# A helical minibinder against DNA polymerase III subunit chi

The target is DNA polymerase III subunit chi from Betaproteobacteria: MTRIDFYTHVADKVPVALQLTCKAWAQGLPVWLRVPDEVMAQQLDQRLWTHPQAEFVPHCRSDHALAAETPIVIDALEMEPRSHRVLINLRSDPPLYFARFERLAEIVSQIDQDAAQARERFRFYRQRGFEVQAHNLANHRF

The starting design is a minibinder of 77 residues: MSEEELKKRKEELRERLDLFLEWWKGIVKEKKEAGDEKRLNEIAEYFVDFMKEKGKKSKNEEVFDELLEKMEKIANQ

This is the structural model for those sequences.
Amino acid sequence: MTRIDFYTHVADKVPVALQLTCKAWAQGLPVWLRVPDEVMAQQLDQRLWTHPQAEFVPHCRSDHALAAETPIVIDALEMEPRSHRVLINLRSDPPLYFARFERLAEIVSQIDQDAAQARERFRFYRQRGFEVQAHNLANHRF
Amino acid sequence: MSEEELKKRKEELRERLDLFLEWWKGIVKEKKEAGDEKRLNEIAEYFVDFMKEKGKKSKNEEVFDELLEKMEKIANQ
């Protein structure tokens, strides 16, 4: 059953998504990164490429011909996930396929509208009987 | 950076690459069991190109050359 974690009061979503991705991959878990637009997809792609040289994270875009065989996938196109271990949601709506994943991470910024949309997703998962935990990152360094 | 710090970071990189090798073993096994050597070769070429570029950018070519050698042995066994 999917374990759901909300990371809230995030100043910048990209570093948090990167840290969660690297943590999952250090456990041998493939990751599906659901992003809202091409701008964030490019930011994540560039950061995964250049992020600390001691951490290697093989990745590609969801429309890449080899996405099914790549452990880390960035999806800005709402494509069907090719693996179902770790899902990182950076969009405002609940992904319809979330329950197929072992783990779902929800990243929520400090912006009021984003927080309000996240409360709707939190309610959505709770109403369906999923275990949901929240982690307030307002005072955390990644 | 001290020599000890550089050595520690290189060892940490090797540990990360070992995780990738386990992933690679899974891919090789799956594709060989399916009889899909063409797809395996396409994946291998992609990861080889990726690793060569990463090695150049990170200035860790020795470590990535070791990885590429291990990937080849796994694919040919």
């Amino acid at each position: 059953m999917t374990r759901i974690d909300f990371y809230t009061h995030v100043a910048d979503k990209v570093p948090v998504a990167l840290q969660l991705t690297c943590k999952a991959w250090a456990q041998g878990l493939p990751v599906w990164l659901r992003v809202p637009d091409e701008v964030m997809a490019q930011q994540l792609d560039q950061r995964l490429w250049t992020h600390p040289q001691a951490e290697f994270v093989p990745h590609c875009r969801s429309d890449h011909a080899l996405a099914a065989e790549t452990p880390i996938v960035i999806d800005a196109l709402e494509m069907e996930p090719r693996s179902h271990r770790v899902l990182i949601n950076l969009r405002s709506d609940p992904p319809l396929y979330f329950a197929r994943f072992e783990r779902l991470a929800e990243i929520v910024s400090q912006i009021d509208q984003d927080a309000a949309q996240a409360r709707e997703r939190f309610r959505f998962y709770r109403q369906r009987g999923f275990e949901v935990q929240a982690h307030n990152l307002a005072n955390h360094r990644f | 950076m001290s020599e000890e710090e550089l050595k520690k970071r290189k060892e940490e990189l090797r540990e990360r690459l070992d995780l990738f090798l386990e992933w690679w073993k899974g891919i090789v096994k799956e594709k060989k069991e399916a009889g899909d050597e063409k797809r395996l070769n396409e994946i291998a070429e992609y990861f080889v190109d990726f690793m060569k570029e990463k090695g150049k950018k990170s200035k860790n070519e020795e470590v990535f050359d070791e990885l590429l050698e291990k990937m080849e042995k796994i694919a040919n066994q």

The site on the target offers aromatic rings (W25, W49, F56), prolines (P30, P58, P71), acidic side chains (E55, E69) and exposed loop backbone. The binder meets it mainly with helices 1 and 2. All structures and binding effects here are computed predictions, with no experimental measurement behind them.

Each trial applies mutations to the baseline, the best binder design so far. Target residues are always labelled as such.

## The acidic residues and their neighbors

Trial 1 combines R16W and K54T. On helix 1, R16 touches target A26 and forms a salt bridge with target E55. On helix 2, K54 lies against target F56 and hydrogen-bonds to the backbone of target W49. The variant is expected to be a weaker binder. It has no reliable pose, but losing two positive charges near an acidic residue is a plausible cost.

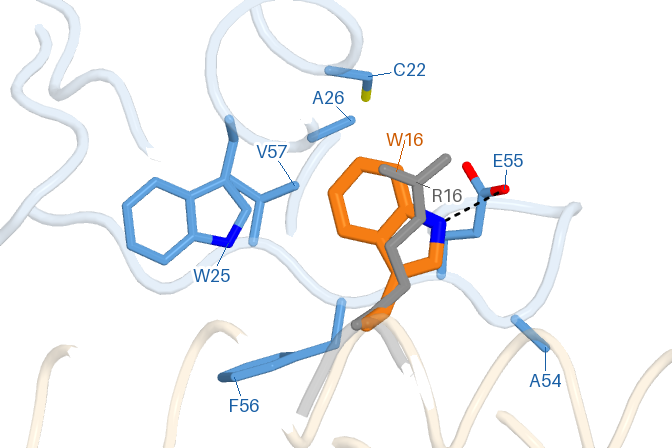
R16W is shown near target A26, E55 and F56, with the old side chain gray, the new one orange and target residues blue. Only one of the repeated predictions is pictured each time, with dashes for its possible hydrogen bonds; a bond that most other predictions lack is treated as absent in the text.

Trial 2 makes W23M and I43H. W23, on helix 1, contacts target W25, P30, E69 and P71 and hydrogen-bonds to the backbone of target E69, a residue that I43 touches from helix 2. A weaker binder is expected. Its placement is uncertain, though methionine lacks both the ring and the hydrogen-bond donor of tryptophan, which may matter.

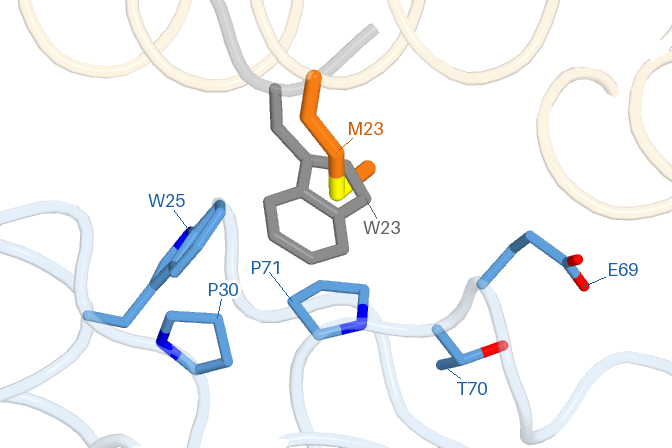
W23M is shown among target W25, P30, E69 and P71.

Trial 3 pairs W23Y, at that same site, with F50Y on helix 2, where F50 rests against target W49, F56, P58 and H59. This design is expected to be a stronger binder and becomes the baseline. Y23 keeps the backbone bond to target E69, while Y50 hydrogen-bonds to target H59 and the backbone of target V57. Elsewhere, F47 reaches target P71 and R16 loses its salt bridge. Either tyrosine could account for the gain.

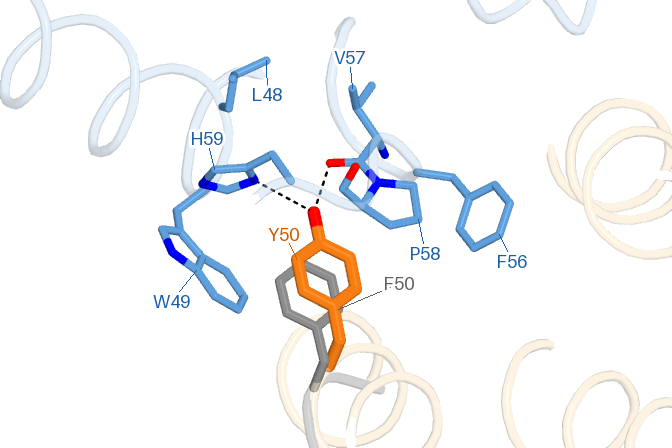
F50Y is shown beside target W49, V57, P58 and H59.

## The surface around target P58 and H59

Trial 4 introduces Y46H and F47P in helix 2. Y46 hydrogen-bonds to the backbone of target H59 and leans on target H64 and L66, while F47 touches target P71. The result is expected to be a much weaker binder, and it cannot be placed with confidence. Proline probably disturbs the helix, and histidine may be too short to reproduce tyrosine's bond.

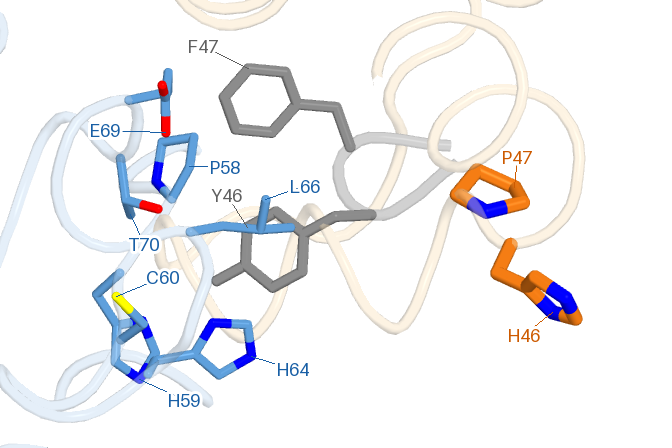
Y46H and F47P are laid onto the baseline pose near target P58, H59, H64 and L66.

In trial 5, F20D replaces a helix 1 ring that contacts target W25, F56 and P58, and L67H replaces a helix 3 leucine touching target F56. The expectation is a much weaker binder. No dependable pose emerges, but burying a carboxylate among nonpolar rings is likely to be costly.

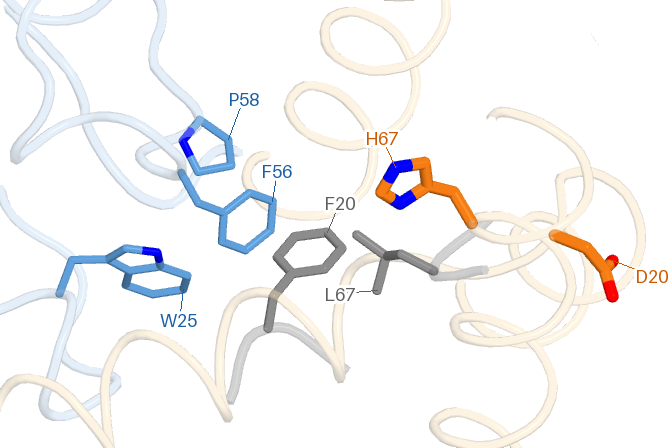
F20D and L67H are overlaid on the baseline pose beside target W25, F56 and P58.

Trial 6 tests Y23L and Y46I, at the tyrosines bonded to the backbone of target E69 and H59, respectively. This variant is also expected to be a much weaker binder. Its geometry is unresolved, but neither aliphatic side chain can donate a hydrogen bond, so two anchors are presumably lost.

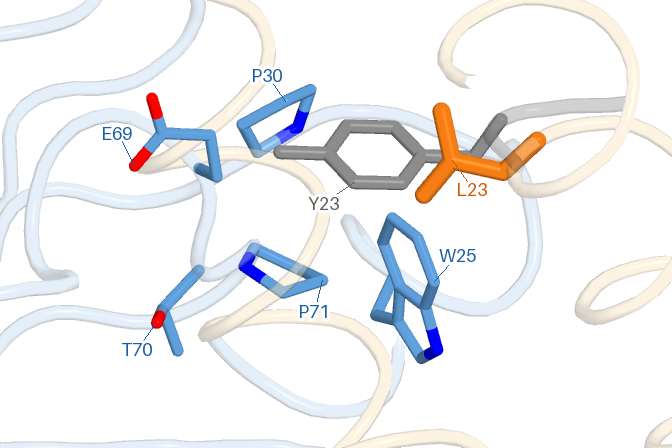
Y23L is superimposed on the baseline pose near target W25, E69 and P71.

Trial 7 combines Y50F with K54R. Y50 bonds to target V57 and H59, and K54 to the backbone of target L48, W49, A54 and E55. A much stronger binder is expected, and both mutations are carried forward. F50 gives up its hydrogen bonds but stays against target W49, V57 and P58. R54 bonds to the backbone of target W49 and H51, and R16 to that of target P52. Arginine's broad donor group may suit these carbonyls, although its effect cannot be separated from removal of the hydroxyl.

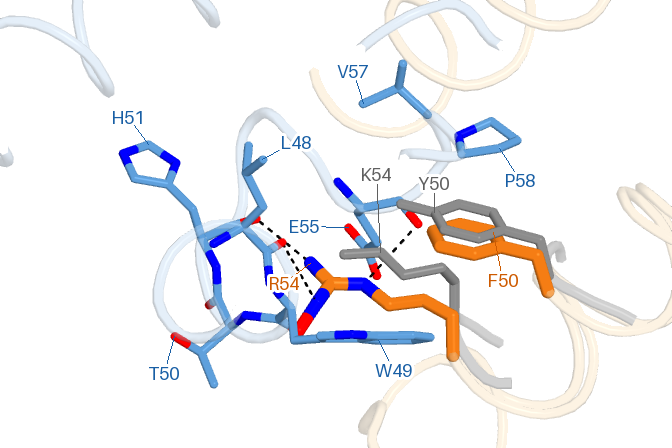
K54R and Y50F are shown with target W49, H51, E55, V57 and P58.

## The flank from target W25 to E69

Trial 8 makes L19Y and Y23M on helix 1. L19 touches target W25 and A26, while Y23 meets target W25 and P71 and bonds to target E69. The pair is expected to give a much weaker binder. With no trustworthy pose, the loss of Y23's bond and crowding at position 19 both remain possible causes.

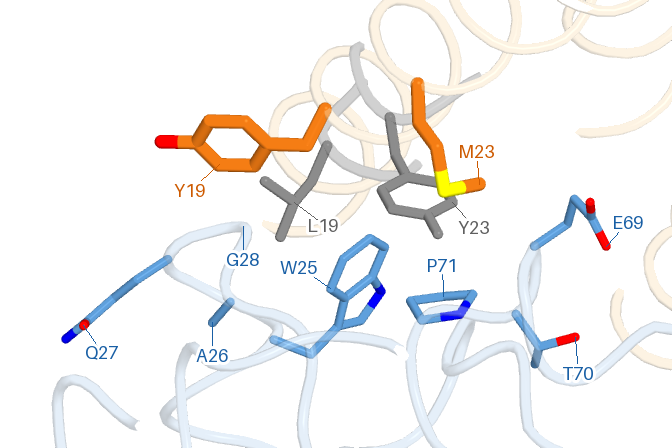
Y23M and L19Y are shown near target W25, A26, E69 and P71.

Trial 9 brings L19I, beside target W25 and A26, together with I43V, beside target E69. The variant is expected to be a weaker binder. I19 retains only target A26, V43 still touches target E69, and R16 loses its backbone bond. The cost may come from looser packing at either position.

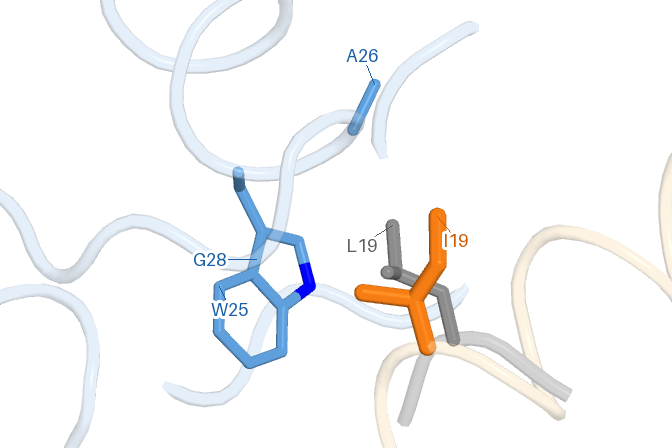
L19I is shown against target W25, A26 and G28.

Trial 10 introduces F20E and R39D. F20 lies on target F56 and P58. R39, on helix 2, bonds to the backbone of target A65 and pairs with target E69, though it also lies near the positive target R82. A much weaker binder is expected, with no settled pose. Glutamate probably suits the nonpolar patch poorly, and aspartate may repel target E69.

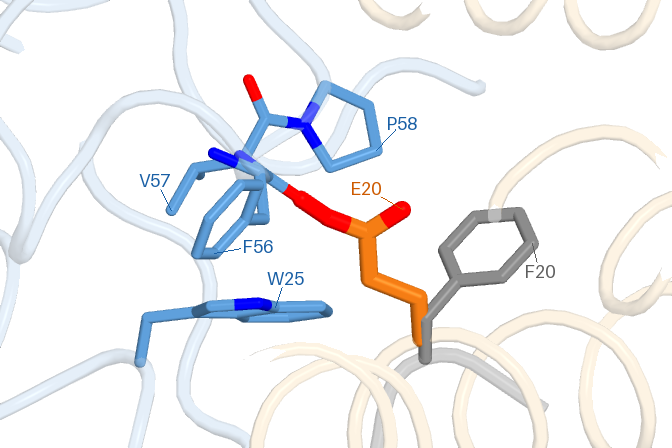
F20E is shown facing target W25, F56 and P58.

Trial 11 makes Y23W and I43R, where Y23 bonds to the backbone of target E69 and I43 rests against that residue. The design is expected to be a much weaker binder, and its contacts cannot be assigned. Because the starting design accommodates W23, suspicion falls on the long arginine, which may not fit despite its complementary charge.

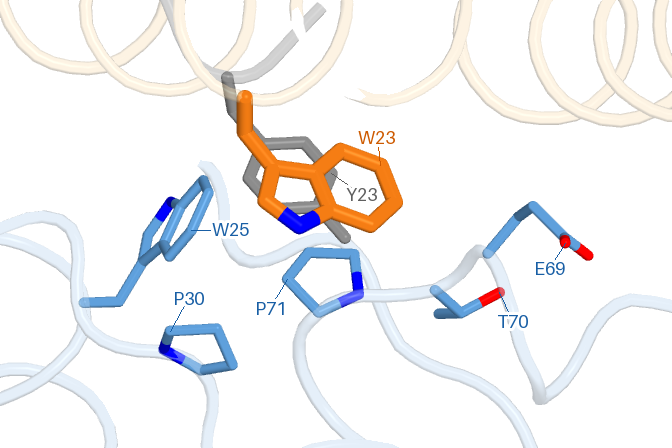
Y23W is shown among target W25, P30, E69 and P71.

## The patch around target F56

Trial 12 joins L19I with M51Y. L19 contacts target W25 and A26, and M51, on helix 2, contacts target F56 and P58. This combination is expected to be a stronger binder and becomes the baseline. Both new residues keep those contacts, and Y51 adds a hydrogen bond to the backbone of target F56. That bond is a plausible source of the gain, especially given how L19I fares with a different partner in trial 9, but neither mutation is tested alone.

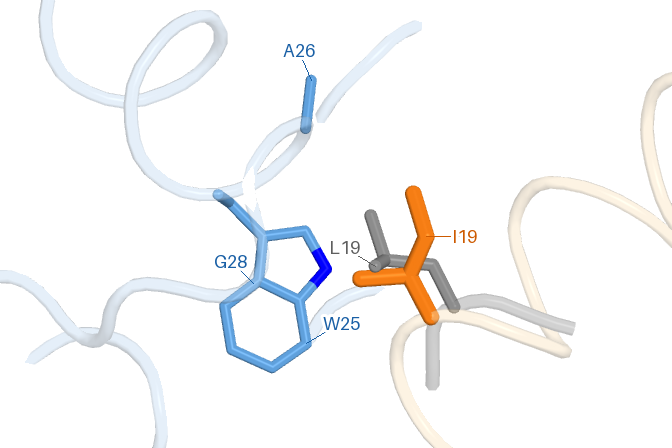
L19I is shown next to target W25, A26 and G28.

Trial 13 tests L17P and F50M. L17, on helix 1, only grazes target F56, whereas F50 spans target W49, F56, V57 and P58. The expected result is a much weaker binder. M50 reaches only target W49 and P58. P17 does touch target F56, but it may strain the helix, compounding the loss of the ring.

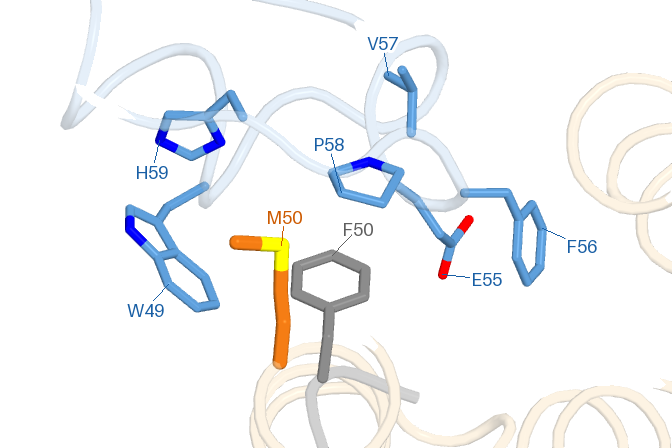
F50M is shown with target W49, F56, V57 and P58.

In trial 14, F47R replaces a ring lying on target P58 and P71, and Y51L replaces the tyrosine bonded to target F56. Together they are expected to make a much weaker binder. No convincing pose is found; a charge beside the prolines and a missing backbone bond are both likely liabilities.

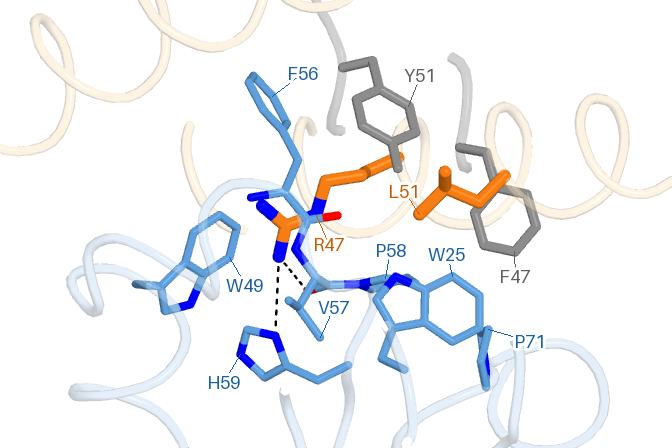
F47R and Y51L are shown around target F56, P58 and P71.

Trial 15 combines I19Q, at the contact with target W25 and A26, and F50Y, at the ring spanning target W49, F56, V57 and P58. A much weaker binder is expected. Yet Q19 bonds to the backbone of target W25, and Y50 regains the bonds seen in trial 3. These may not repay the cost of stripping water from polar groups, and R54 also loses a salt bridge and a backbone bond to target E55.

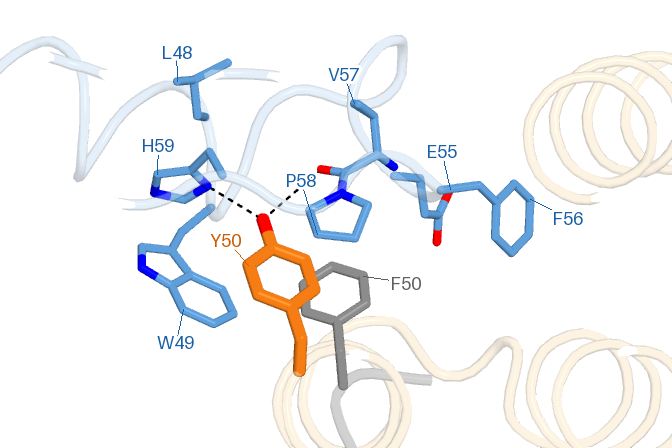
F50Y is shown near target W49, E55, V57 and H59.

Trial 16 changes the same ring with F50I and adds S58D, at a helix 2 serine touching target F56. The variant is expected to be a much weaker binder. I50 retains only target P58, while D58 stays against target F56. Reduced packing and a charge beside an aromatic ring could each contribute.

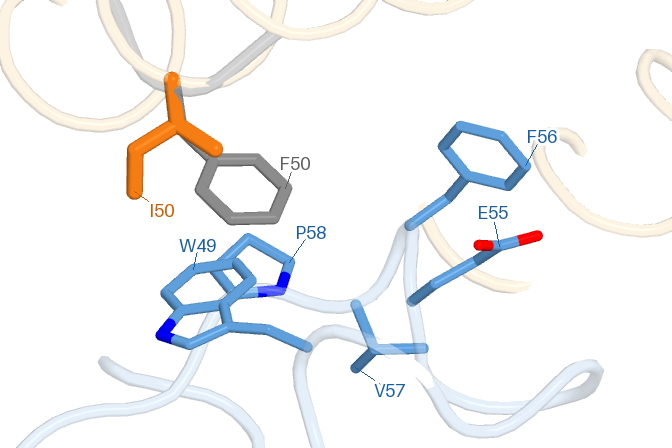
F50I is shown beside target W49, F56, V57 and P58.

Trial 17 makes R16S and F20M. In this baseline, R16 bonds to the backbone of target P52, and F20 contacts target W25, P58 and P71. Again, the expectation is a much weaker binder. S16 touches target F56 but lacks the bond, and M20 no longer meets target P71, suggesting that reach and shape matter along helix 1.

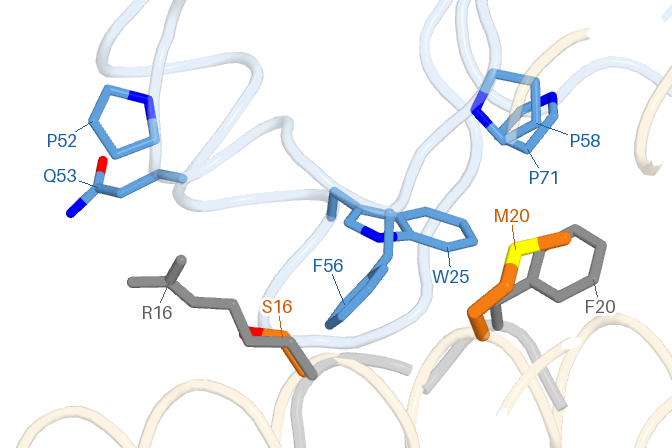
F20M and R16S are shown with target W25, P52, F56, P58 and P71.

Trial 18 pairs the same F20M with R39L, at the arginine engaging target A65, L66 and E69. This design is expected to be a weaker binder. M20 contacts target W25, F56 and P58, while L39 scarcely reaches target L66 and E69. R16 gains a salt bridge with target E55, which may help explain the milder decline than in trial 17.

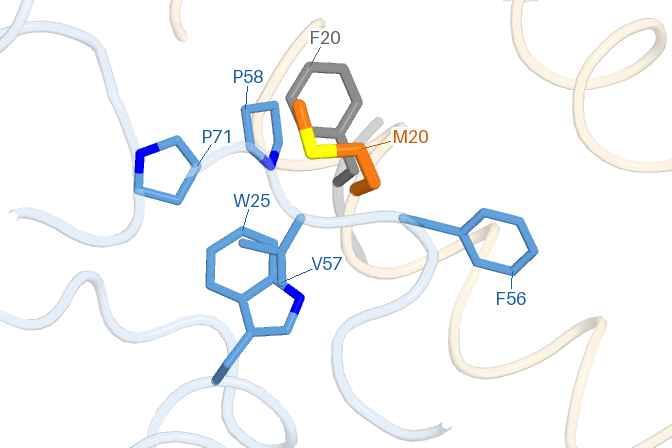
F20M is shown among target W25, F56, P58 and P71.

## The whole interface

The best design is that of trial 12, which differs from the start by L19I, W23Y, M51Y and K54R and is expected to be a much stronger binder, with a confidently modelled interface.

Its sequence is: MSEEELKKRKEELRERLDIFLEYWKGIVKEKKEAGDEKRLNEIAEYFVDFYKERGKKSKNEEVFDELLEKMEKIANQ

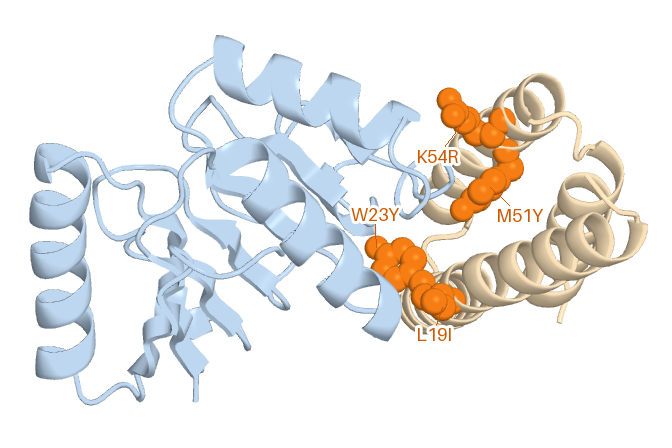
The final complex is shown with the target pale blue, the binder pale orange and the side chains that differ from the start as orange spheres.

The predictions favor an aromatic center, with phenylalanines at binder positions 20, 47 and 50 covering target W25, W49, F56, P58 and P71. Around it, they favor tyrosines at 23, 46 and 51, which combine packing with hydrogen bonds to the backbone of target E69, H59 and F56. Long basic side chains suit the edges: R16 and R54 along the target stretch from W49 to E55, and R39 beside target E69. Isoleucines at 19 and 43 supply compact nonpolar contacts.

Since the mutations come in pairs, individual penalties are inferred. The predictions disfavor acids at 20 or 39, arginine at 43 or 47, prolines within the helices, and nonaromatic replacements for the central rings. Extra hydrogen bonds are not sufficient in themselves: at position 50, the best predicted designs have a plain phenyl ring, even though tyrosine finds partners for its hydroxyl there.